Mutations in a minibinder against a Rubrobacter DUF177 domain-containing protein

The starting design is a 70-residue, arginine-rich minibinder that lays two helices across a largely acidic surface of its target, a DUF177 domain-containing protein from Rubrobacter. All structures and binding outcomes here are predictions, untested by experiment.

Target sequence: MRHMIQLRRPEAALGEPQEERVELEIGDFDLYGRHHEVRSATAEVSVTRLAQGVYLDLTVLCEIRTLCDRTLEPTVFEARFGDSEYVSRPNDPELYIRDWELDLQEYAERILPTEIPMQVFAPGTEPVGRDRDEDEIDPRWRGLRDIAAGF

Starting design: NNFYYYYLRLRRLYNRLNRRMRYFLRYFARGGDERRLRRANRAFRSIRRILRLLMAIVQQLMSRYLRRRR

Structure prediction before any mutation:
């Protein structure tokens, strides 16, 4: 089932965010020599109608099952991604928008592979002594439910 | 092989770009400043497009490398 989001709803007041939470079904895929099962996918969409265009705020959180790169045993991790965009035209192929409708399913399916870590480790199997790159981990991006509050 | 290093660098830049883009676009959206929204969005989208392309290339190379090590 495809989920289309209308970006310029006639009932929307200018400047007022309209929020929607959507559960998506994303197919499995292969990447980095391992299979990825998408166990769940949840999107939070906020659309603010403006005079000429829309402000779009989109976050997707996926639960992915794949193989641990250290042990080769099954493990689960979360992939979190999204975009904040100003859309001024009814068609935007980079965002999969046609006639002011966002194809949320296509967006999530096309962007998710770019968000998969090259290496996945089960908890407690991470290489010892590796310094954590704190610039790449933002605690505010870990929780999908918190994003709906406008972080 | 430095695929992992390049991926980490690209991911860092991508995350930083998204944080900055979200901040500025929200700020201008609140004010209804569509002119600044359009300018900011165009600039950030161009950079994001390049970063996504580069990450996709590194992903494809890494997938080929790991497939050979089965």
């Amino acid at each position: 089932m495809r989920h289309m989001i209308q970006l310029r709803r006639p009932e929307a007041a200018l400047g007022e965010p309209q929020e929607e939470r959507v559960e998506l079904e994303i197919g499995d895929f292969d990447l980095y020599g391992r299979h990825h099962e998408v166990r769940s996918a949840t999107a939070e969409v906020s659309v603010t109608r403006l005079a000429q265009g829309v402000y779009l705020d989109l976050t997707v959180l996926c639960e992915i099952r794949t193989l641990c790169d250290r042990t080769l045993e099954p493990t689960v991790f979360e992939a979190r991604f999204g975009d904040s965009e100003y859309v001024s035209r009814p068609n935007d192929p980079e965002l999969y928008i046609r006639d002011w409708e966002l194809d949320l399913q296509e967006y999530a399916e096309r962007i998710l592979p770019t968000e998969i870590p090259m290496q996945v480790f089960a908890p407690g199997t991470e290489p010892v002594g590796r310094d954590r790159d704190e610039d790449e981990i933002d605690p505010r991006w870990r929780g999908l439910r918190d994003i709906a509050a406008g972080f | 092989n430095n695929f992992y290093y390049y991926y980490l660098r690209l991911r860092r830049l991508y995350n930083r770009l998204n944080r900055r883009m979200r901040y500025f676009l929200r700020y201008f959206a609140r004010g209804g400043d569509e002119r600044r929204l359009r300018r900011a969005n165009r600039a950030f989208r161009s950079i994001r497009r390049i970063l996504r392309l580069l990450m996709a290339i590194v992903q494809q190379l890494m997938s080929r490398y790991l497939r050979r090590r089965r």

On binder helix 1, Tyr4, Tyr7 and Arg11 meet the target stretch from Thr114 to Gln119, while Leu25, Arg26 and Ala29 cover target Tyr55. On helix 2, Glu34 sits against the target loop from Leu50 to Gly53, several arginines pair with target carboxylates, and the far end rests on target Tyr32. Each trial mutates the parent sequence, meaning the best design so far.

1. Consider Met21→Ser/Glu34→Pro. Relative to the parent sequence, predicted affinity is sharply lowered. Binder Glu34 hydrogen-bonds to target Tyr86 and the backbone of Ala51, Gln52 and Gly53, which a proline side chain cannot do. Binder Met21 only grazes target Ser84, so the proline is the likelier cause, although the variant cannot be placed reliably.

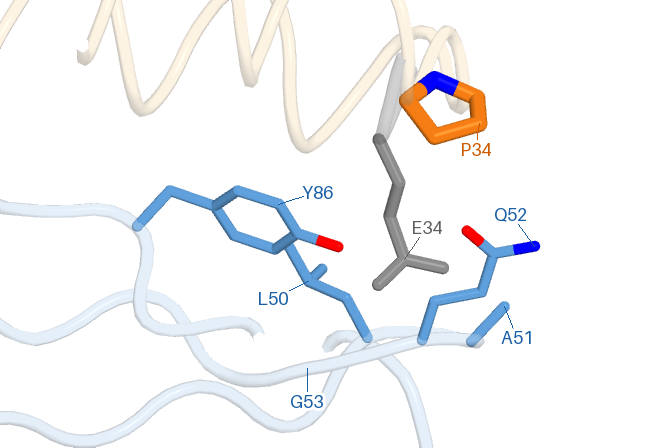
Glu34→Pro beside target Leu50 to Gly53 and Tyr86, with the old side chain gray, the new one orange and target residues blue. Dashes in these pictures mark polar contacts in a single prediction; only those that persist from model to model count as bonds in the text.

2. After Arg9→Gln/Arg11→Lys/Glu34→Asn, the binder is predicted to hold the target more loosely than the parent sequence does. In the parent, Arg11 pairs with target Glu115 and bonds to the Thr114 backbone. Lysine's shorter reach may matter, as may the lost charge at binder position 34, but the new contacts are uncertain.

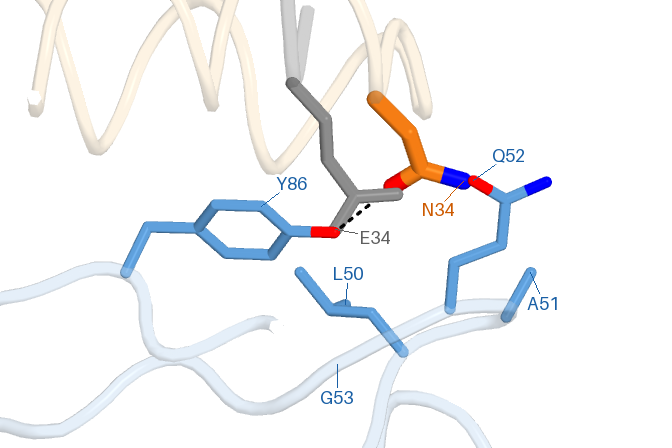
Glu34→Asn with target Ala51, Gln52, Gly53 and Tyr86.

3. Relative to the parent sequence, Tyr7→Phe/Leu37→Arg greatly weakens the modelled association. Phenylalanine lacks the hydroxyl that bonds to the backbone of target Ile116, and arginine puts a charge where leucine lies against target Tyr86. Either could contribute, and no dependable structure emerges.

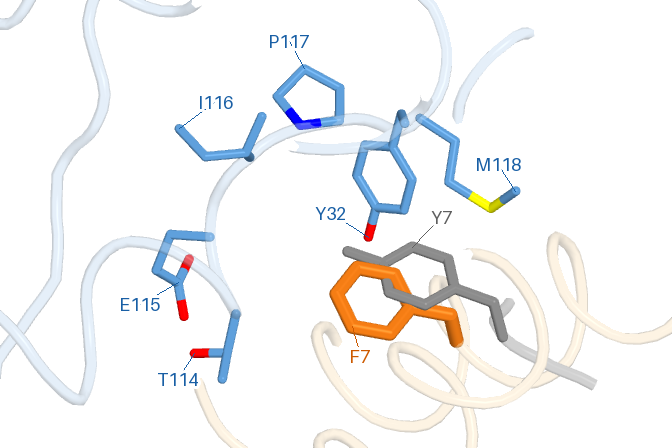
Tyr7→Phe with target Tyr32 and Thr114 to Met118.

4. The Met21→Gln/Glu34→Pro/Arg35→Gly variant is expected to bind much more weakly than the parent sequence. Its placement is unresolved, but it again lacks the glutamate that holds the target's Gln52 loop. Binder Arg35 has no lasting target contact, though glycine next to proline may loosen the start of helix 2.

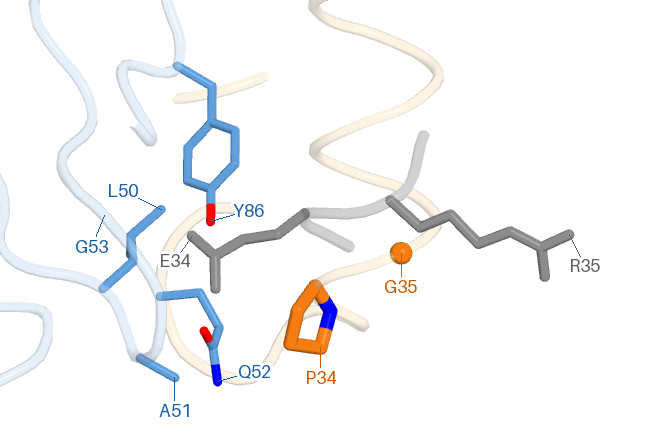
Glu34→Pro/Arg35→Gly with target Leu50 to Gly53 and Tyr86.

5. Leu8→Phe/Leu37→Ile/Ser63→Gly is flagged as probably looser than the parent sequence in the prediction. Binder Leu37 touches target Tyr86, and Ser63 bonds to the backbone of target Tyr32. Isoleucine changes the first contact's shape, while glycine removes a hydroxyl and favors helices less. Without a trustworthy complex, these remain possibilities.

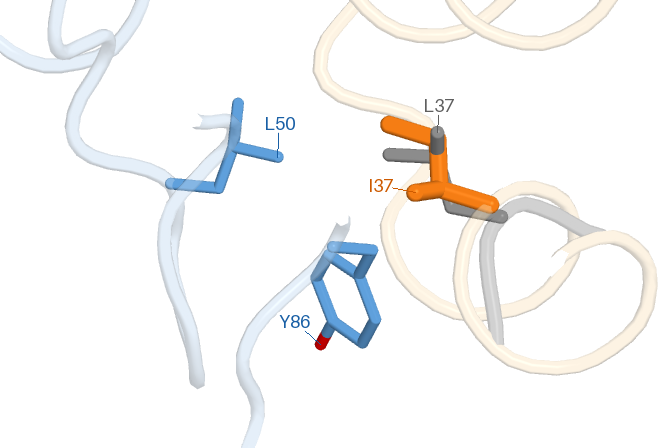
Leu37→Ile, overlaid on the parent's pose, with target Leu50 and Tyr86.

6. Consider Leu37→Phe/Arg52→Pro. Computed affinity falls far below that of the parent sequence. Proline removes the arginine that pairs with target Asp83 and probably disrupts helix 2, while phenylalanine may crowd target Tyr86. The variant finds no clear position on the target.

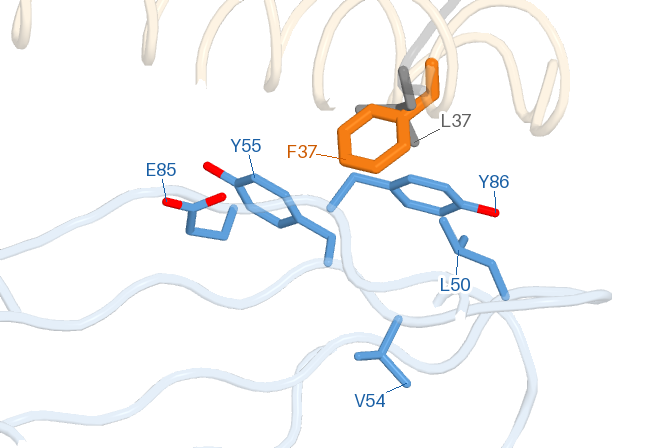
Leu37→Phe, overlaid on the parent's pose, with target Leu50, Tyr55 and Tyr86.

7. After Tyr4→Val/Tyr7→Ile/Leu66→Glu, the binder is expected to hold on more loosely than the parent sequence does. The original side chains lie against target Gln119, Met118 and Tyr32, respectively. Shrinking two aromatics and swapping leucine for an acid plausibly erodes this patch, though the new arrangement is uncertain.

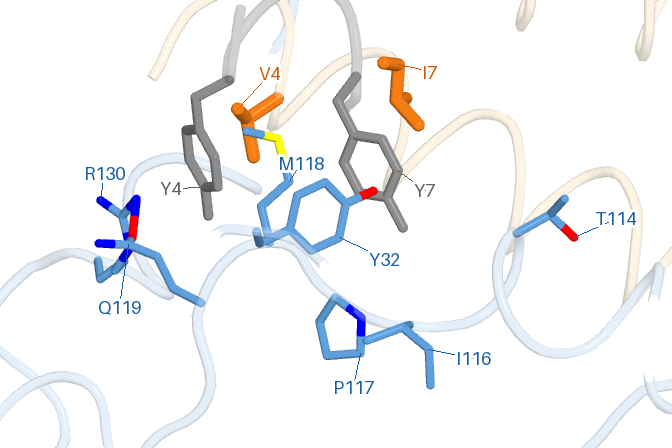
Tyr4→Val/Tyr7→Ile with target Tyr32, Ile116, Met118 and Gln119.

8. Relative to the parent sequence, Arg26→Ser/Ala29→Thr/Arg48→Trp severely weakens the predicted association. The two arginines supply salt bridges to target Asp57, Asp83 and Glu85, and binder positions 26 and 29 both touch target Tyr55. Lost charge or added bulk could be responsible; no reliable model distinguishes them.

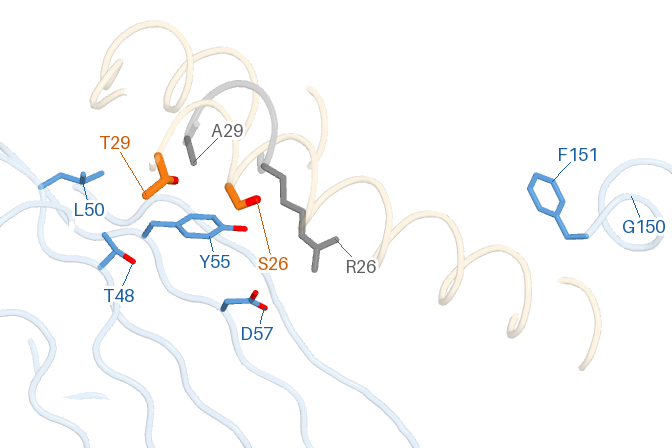
Arg26→Ser/Ala29→Thr with target Leu50, Tyr55 and Asp57.

9. The Leu10→Val/Asn18→Lys variant is predicted to bind much more strongly than the parent sequence. Where asparagine only brushes target Gly82, lysine bonds to that backbone and forms a salt bridge with target Glu115. The binder shifts, bringing its Tyr7 to target Tyr32 and its Tyr14 against Glu115. Binder position 10 makes no stable contact either way, so lysine is the likelier contributor, though untested alone. Both mutations are carried forward.

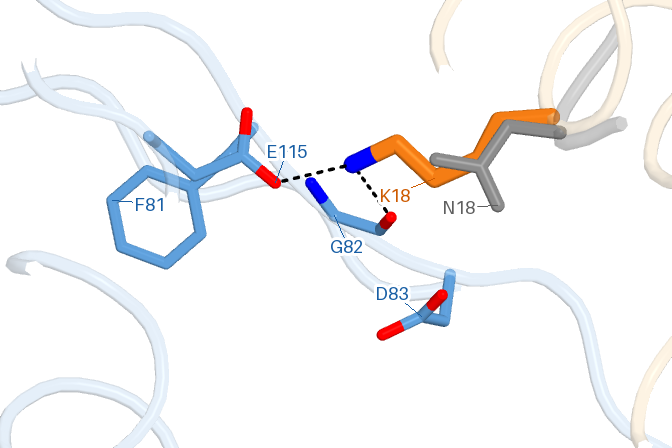
Asn18→Lys with target Phe81, Gly82, Asp83 and Glu115.

10. Tyr7→His/Leu8→Arg/Ile57→Arg is flagged as probably tighter than the parent sequence in the prediction. Histidine keeps the hydrogen bond to target Tyr32 and the contact with Met118, and adds Pro117. Binder Arg8 reaches target Asp131 with a salt bridge unavailable to leucine, while Arg57 finds no steady partner. The binder shifts and its Tyr4 loses a hydrogen bond to target Gln119. All three mutations join the parent sequence.

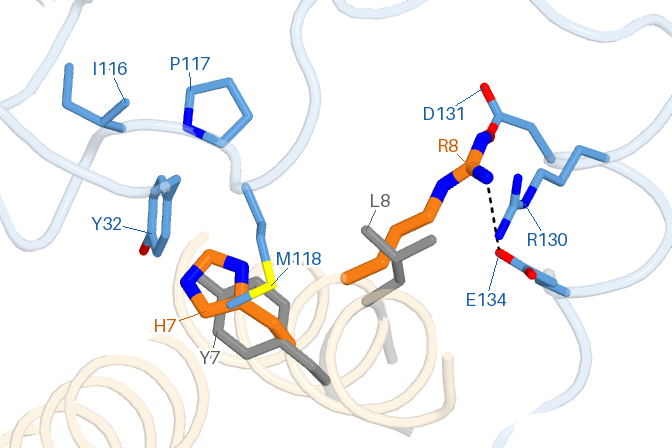
Tyr7→His/Leu8→Arg, with the old binder overlaid on the new pose, near target Tyr32, Pro117, Met118 and Asp131.

11. Consider Arg8→Asn/Arg26→Ala/Phe44→Val. Relative to the parent sequence, modelled affinity is greatly lowered. Salt bridges to target Asp131 and Asp57 disappear, as do a faint contact with Phe151 and hydrogen bonds elsewhere to Glu115 and Thr59. Removing positive charge from this acidic interface is a plausible cost. The parent stays.

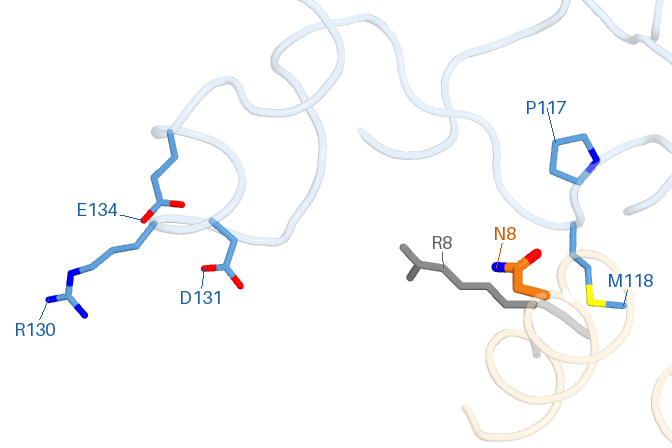
Arg8→Asn with target Arg130, Asp131 and Glu134.

12. After Arg12→His/Ala40→Val/Leu54→Tyr, the binder is predicted to hold on about as tightly as the parent sequence does. Histidine gives up only a glancing contact with target Glu134, valine stays clear of the target, and tyrosine rests on target Trp141 as leucine does. None is kept.

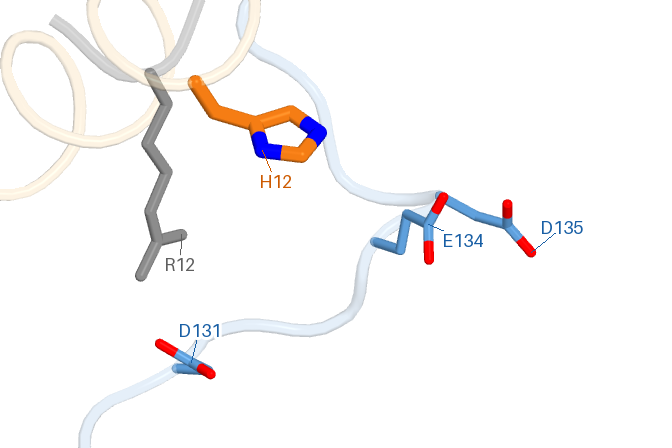
Arg12→His with target Asp131, Glu134 and Asp135.

13. Relative to the parent sequence, Phe24→Gln/Leu25→Asp/Leu66→Gln greatly weakens the computed association. Binder position 24 loses target Phe151, and position 25 loses target Ser84 while placing a carboxylate against Tyr55, probably a poor substitute for nonpolar packing. Binder Gln66 still meets target Tyr32, but the binder shifts and its His7 loses its bond to that tyrosine. The parent stays.

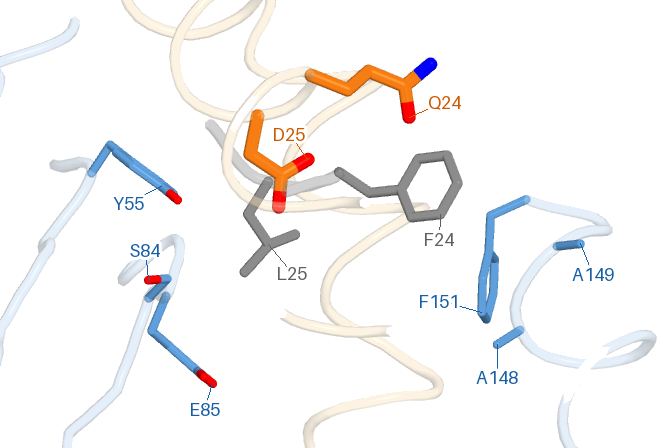
Phe24→Gln/Leu25→Asp with target Tyr55, Ser84 and Phe151.

14. The Arg8→Trp/Leu25→Gln/Glu34→Tyr variant is expected to bind far more weakly than the parent sequence. It removes the partner of target Asp131, makes a contact with Tyr55 polar, and substitutes a bulky ring for the carboxylate at the target's Gln52 loop. No credible complex is available to apportion the loss, and the variant is dropped.

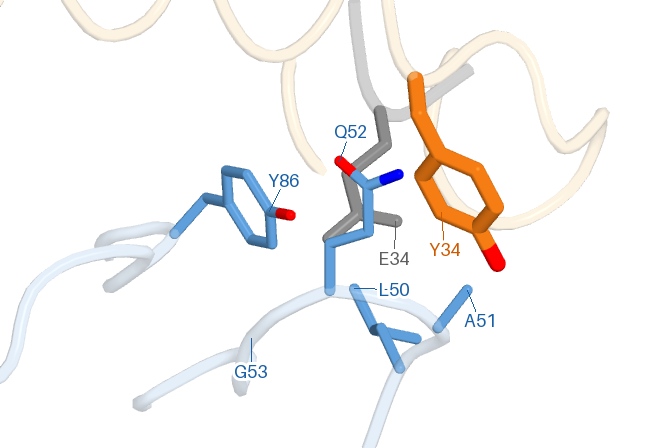
Glu34→Tyr with target Leu50 to Gly53 and Tyr86.

15. Arg48→Lys/Ala56→Ile/Ser63→Glu is flagged as probably tighter than the parent sequence in the prediction. Lysine preserves the salt bridges to target Asp83 and Glu85. The other two positions, disengaged in this parent, now reach the target: isoleucine lies against Thr114, and glutamate touches Leu31 and bonds to the Tyr32 backbone. Their greater length may explain the gain. All three are carried forward.

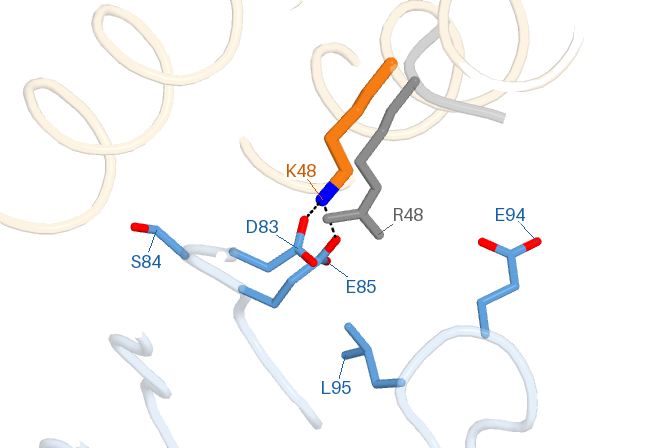
Arg48→Lys with target Asp83, Glu85 and Glu94.

16. Consider Tyr14→Leu/Ala29→Ile/Leu54→Arg. Relative to the parent sequence, predicted affinity is essentially neither raised nor lowered. Isoleucine adds contact with target Leu50, but leucine forfeits the hydrogen bond to target Glu115 and arginine approaches the like charge of target Arg140. Gains and losses may cancel as the binder shifts. The parent stays.

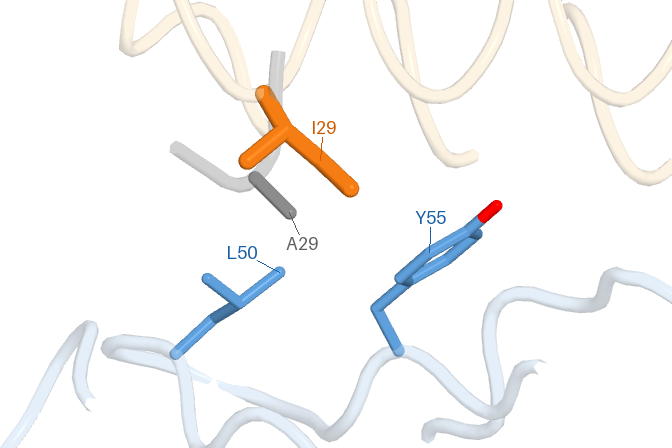
Ala29→Ile with target Leu50 and Tyr55.

17. After Arg9→Lys/Arg26→Asn/Glu63→Asn, the binder is expected to hold on about as tightly as the parent sequence does. Binder Asn63 retains the bond to the target's Tyr32 backbone, and Asn26 trades the salt bridge to target Asp57 for a backbone hydrogen bond with Tyr55. That bridge thus looks replaceable, and its loss alone may not explain trial 11. None is kept.

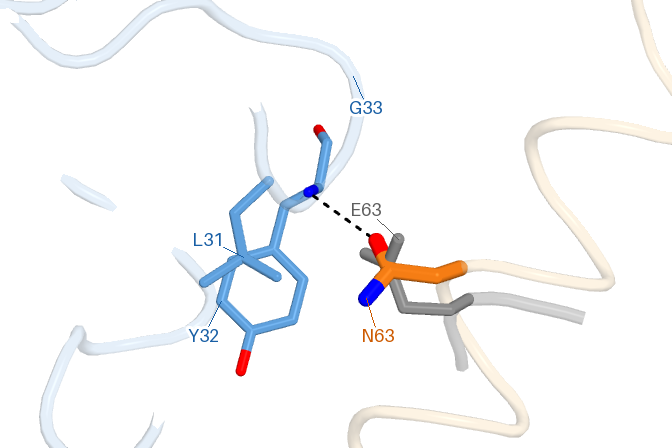
Glu63→Asn with target Leu31, Tyr32 and Gly33.

18. Relative to the parent sequence, Tyr5→His/Arg20→His leaves the modelled association about the same. A marginal contact with target Asp138 goes and one with target Arg145 appears, suggesting that both binder positions are peripheral. The parent stays.

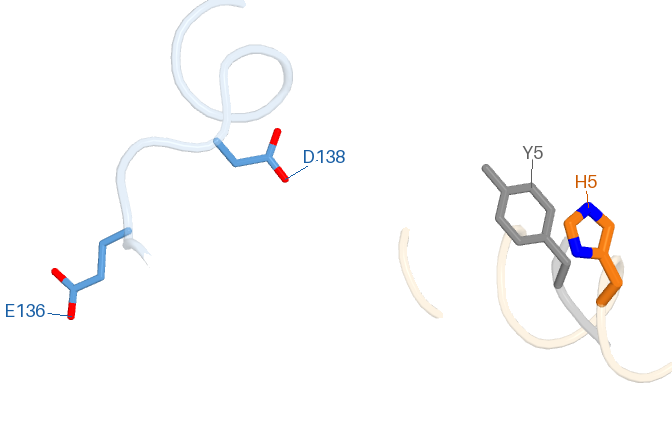
Tyr5→His with target Glu136 and Asp138.

19. The Arg20→Leu/Glu34→Asp variant is predicted to bind on par with the parent sequence. Leucine has no steady partner, while aspartate preserves the hydrogen bonds to target Tyr86 and the backbone of Ala51, Gln52 and Gly53. The carboxylate seems to matter more than side-chain length. Neither mutation is kept.

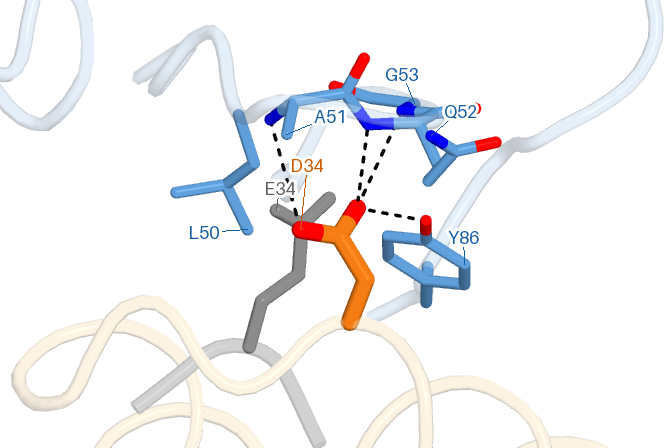
Glu34→Asp with target Leu50 to Gly53 and Tyr86.

The best design comes from trial 15 and is predicted to bind far better than the start. It carries Tyr7→His/Leu8→Arg/Leu10→Val/Asn18→Lys/Arg48→Lys/Ala56→Ile/Ile57→Arg/Ser63→Glu.

Final design: NNFYYYHRRVRRLYNRLKRRMRYFLRYFARGGDERRLRRANRAFRSIKRILRLLMIRVQQLMERYLRRRR

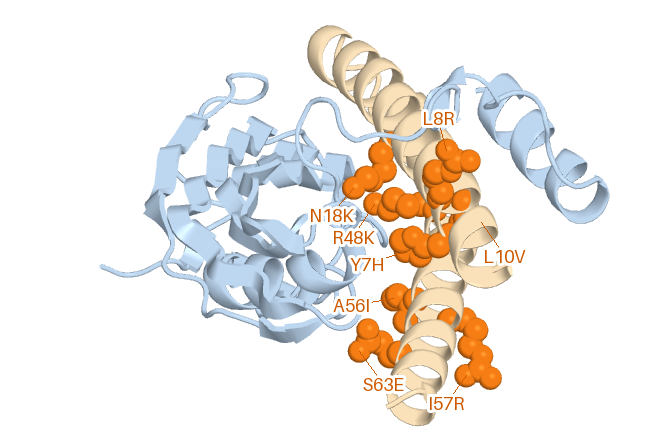
The final complex, with the target pale blue, the binder pale orange and side chains that differ from the start as orange spheres.

The predictions favor positive side chains facing the target's acids: binder Arg8 at Asp131, Lys18 and Arg52 at Glu115, Arg22 at Asp57, and positions 45, 48 and 49 along the patch containing Asp83, Glu85 and Glu94. Binder position 34 instead favors glutamate or aspartate, to accept hydrogen bonds from the target's Ala51 to Gly53 backbone.

They also favor leucines at binder positions 25 and 37 against target Tyr55 and Tyr86, isoleucine at 56 against target Thr114, and a hydrogen-bonding ring at 7 near target Tyr32 and Met118. Glutamate or asparagine at binder position 63 reaches the Tyr32 backbone, while binder positions 5, 12, 20, 40 and 54 tolerate the changes tried.

The predictions disfavor proline in helix 2, removing the acid at 34, replacing Leu37, polar residues at 25, and stripping several salt bridges together. Because every trial combines mutations, these preferences for individual positions remain inferences.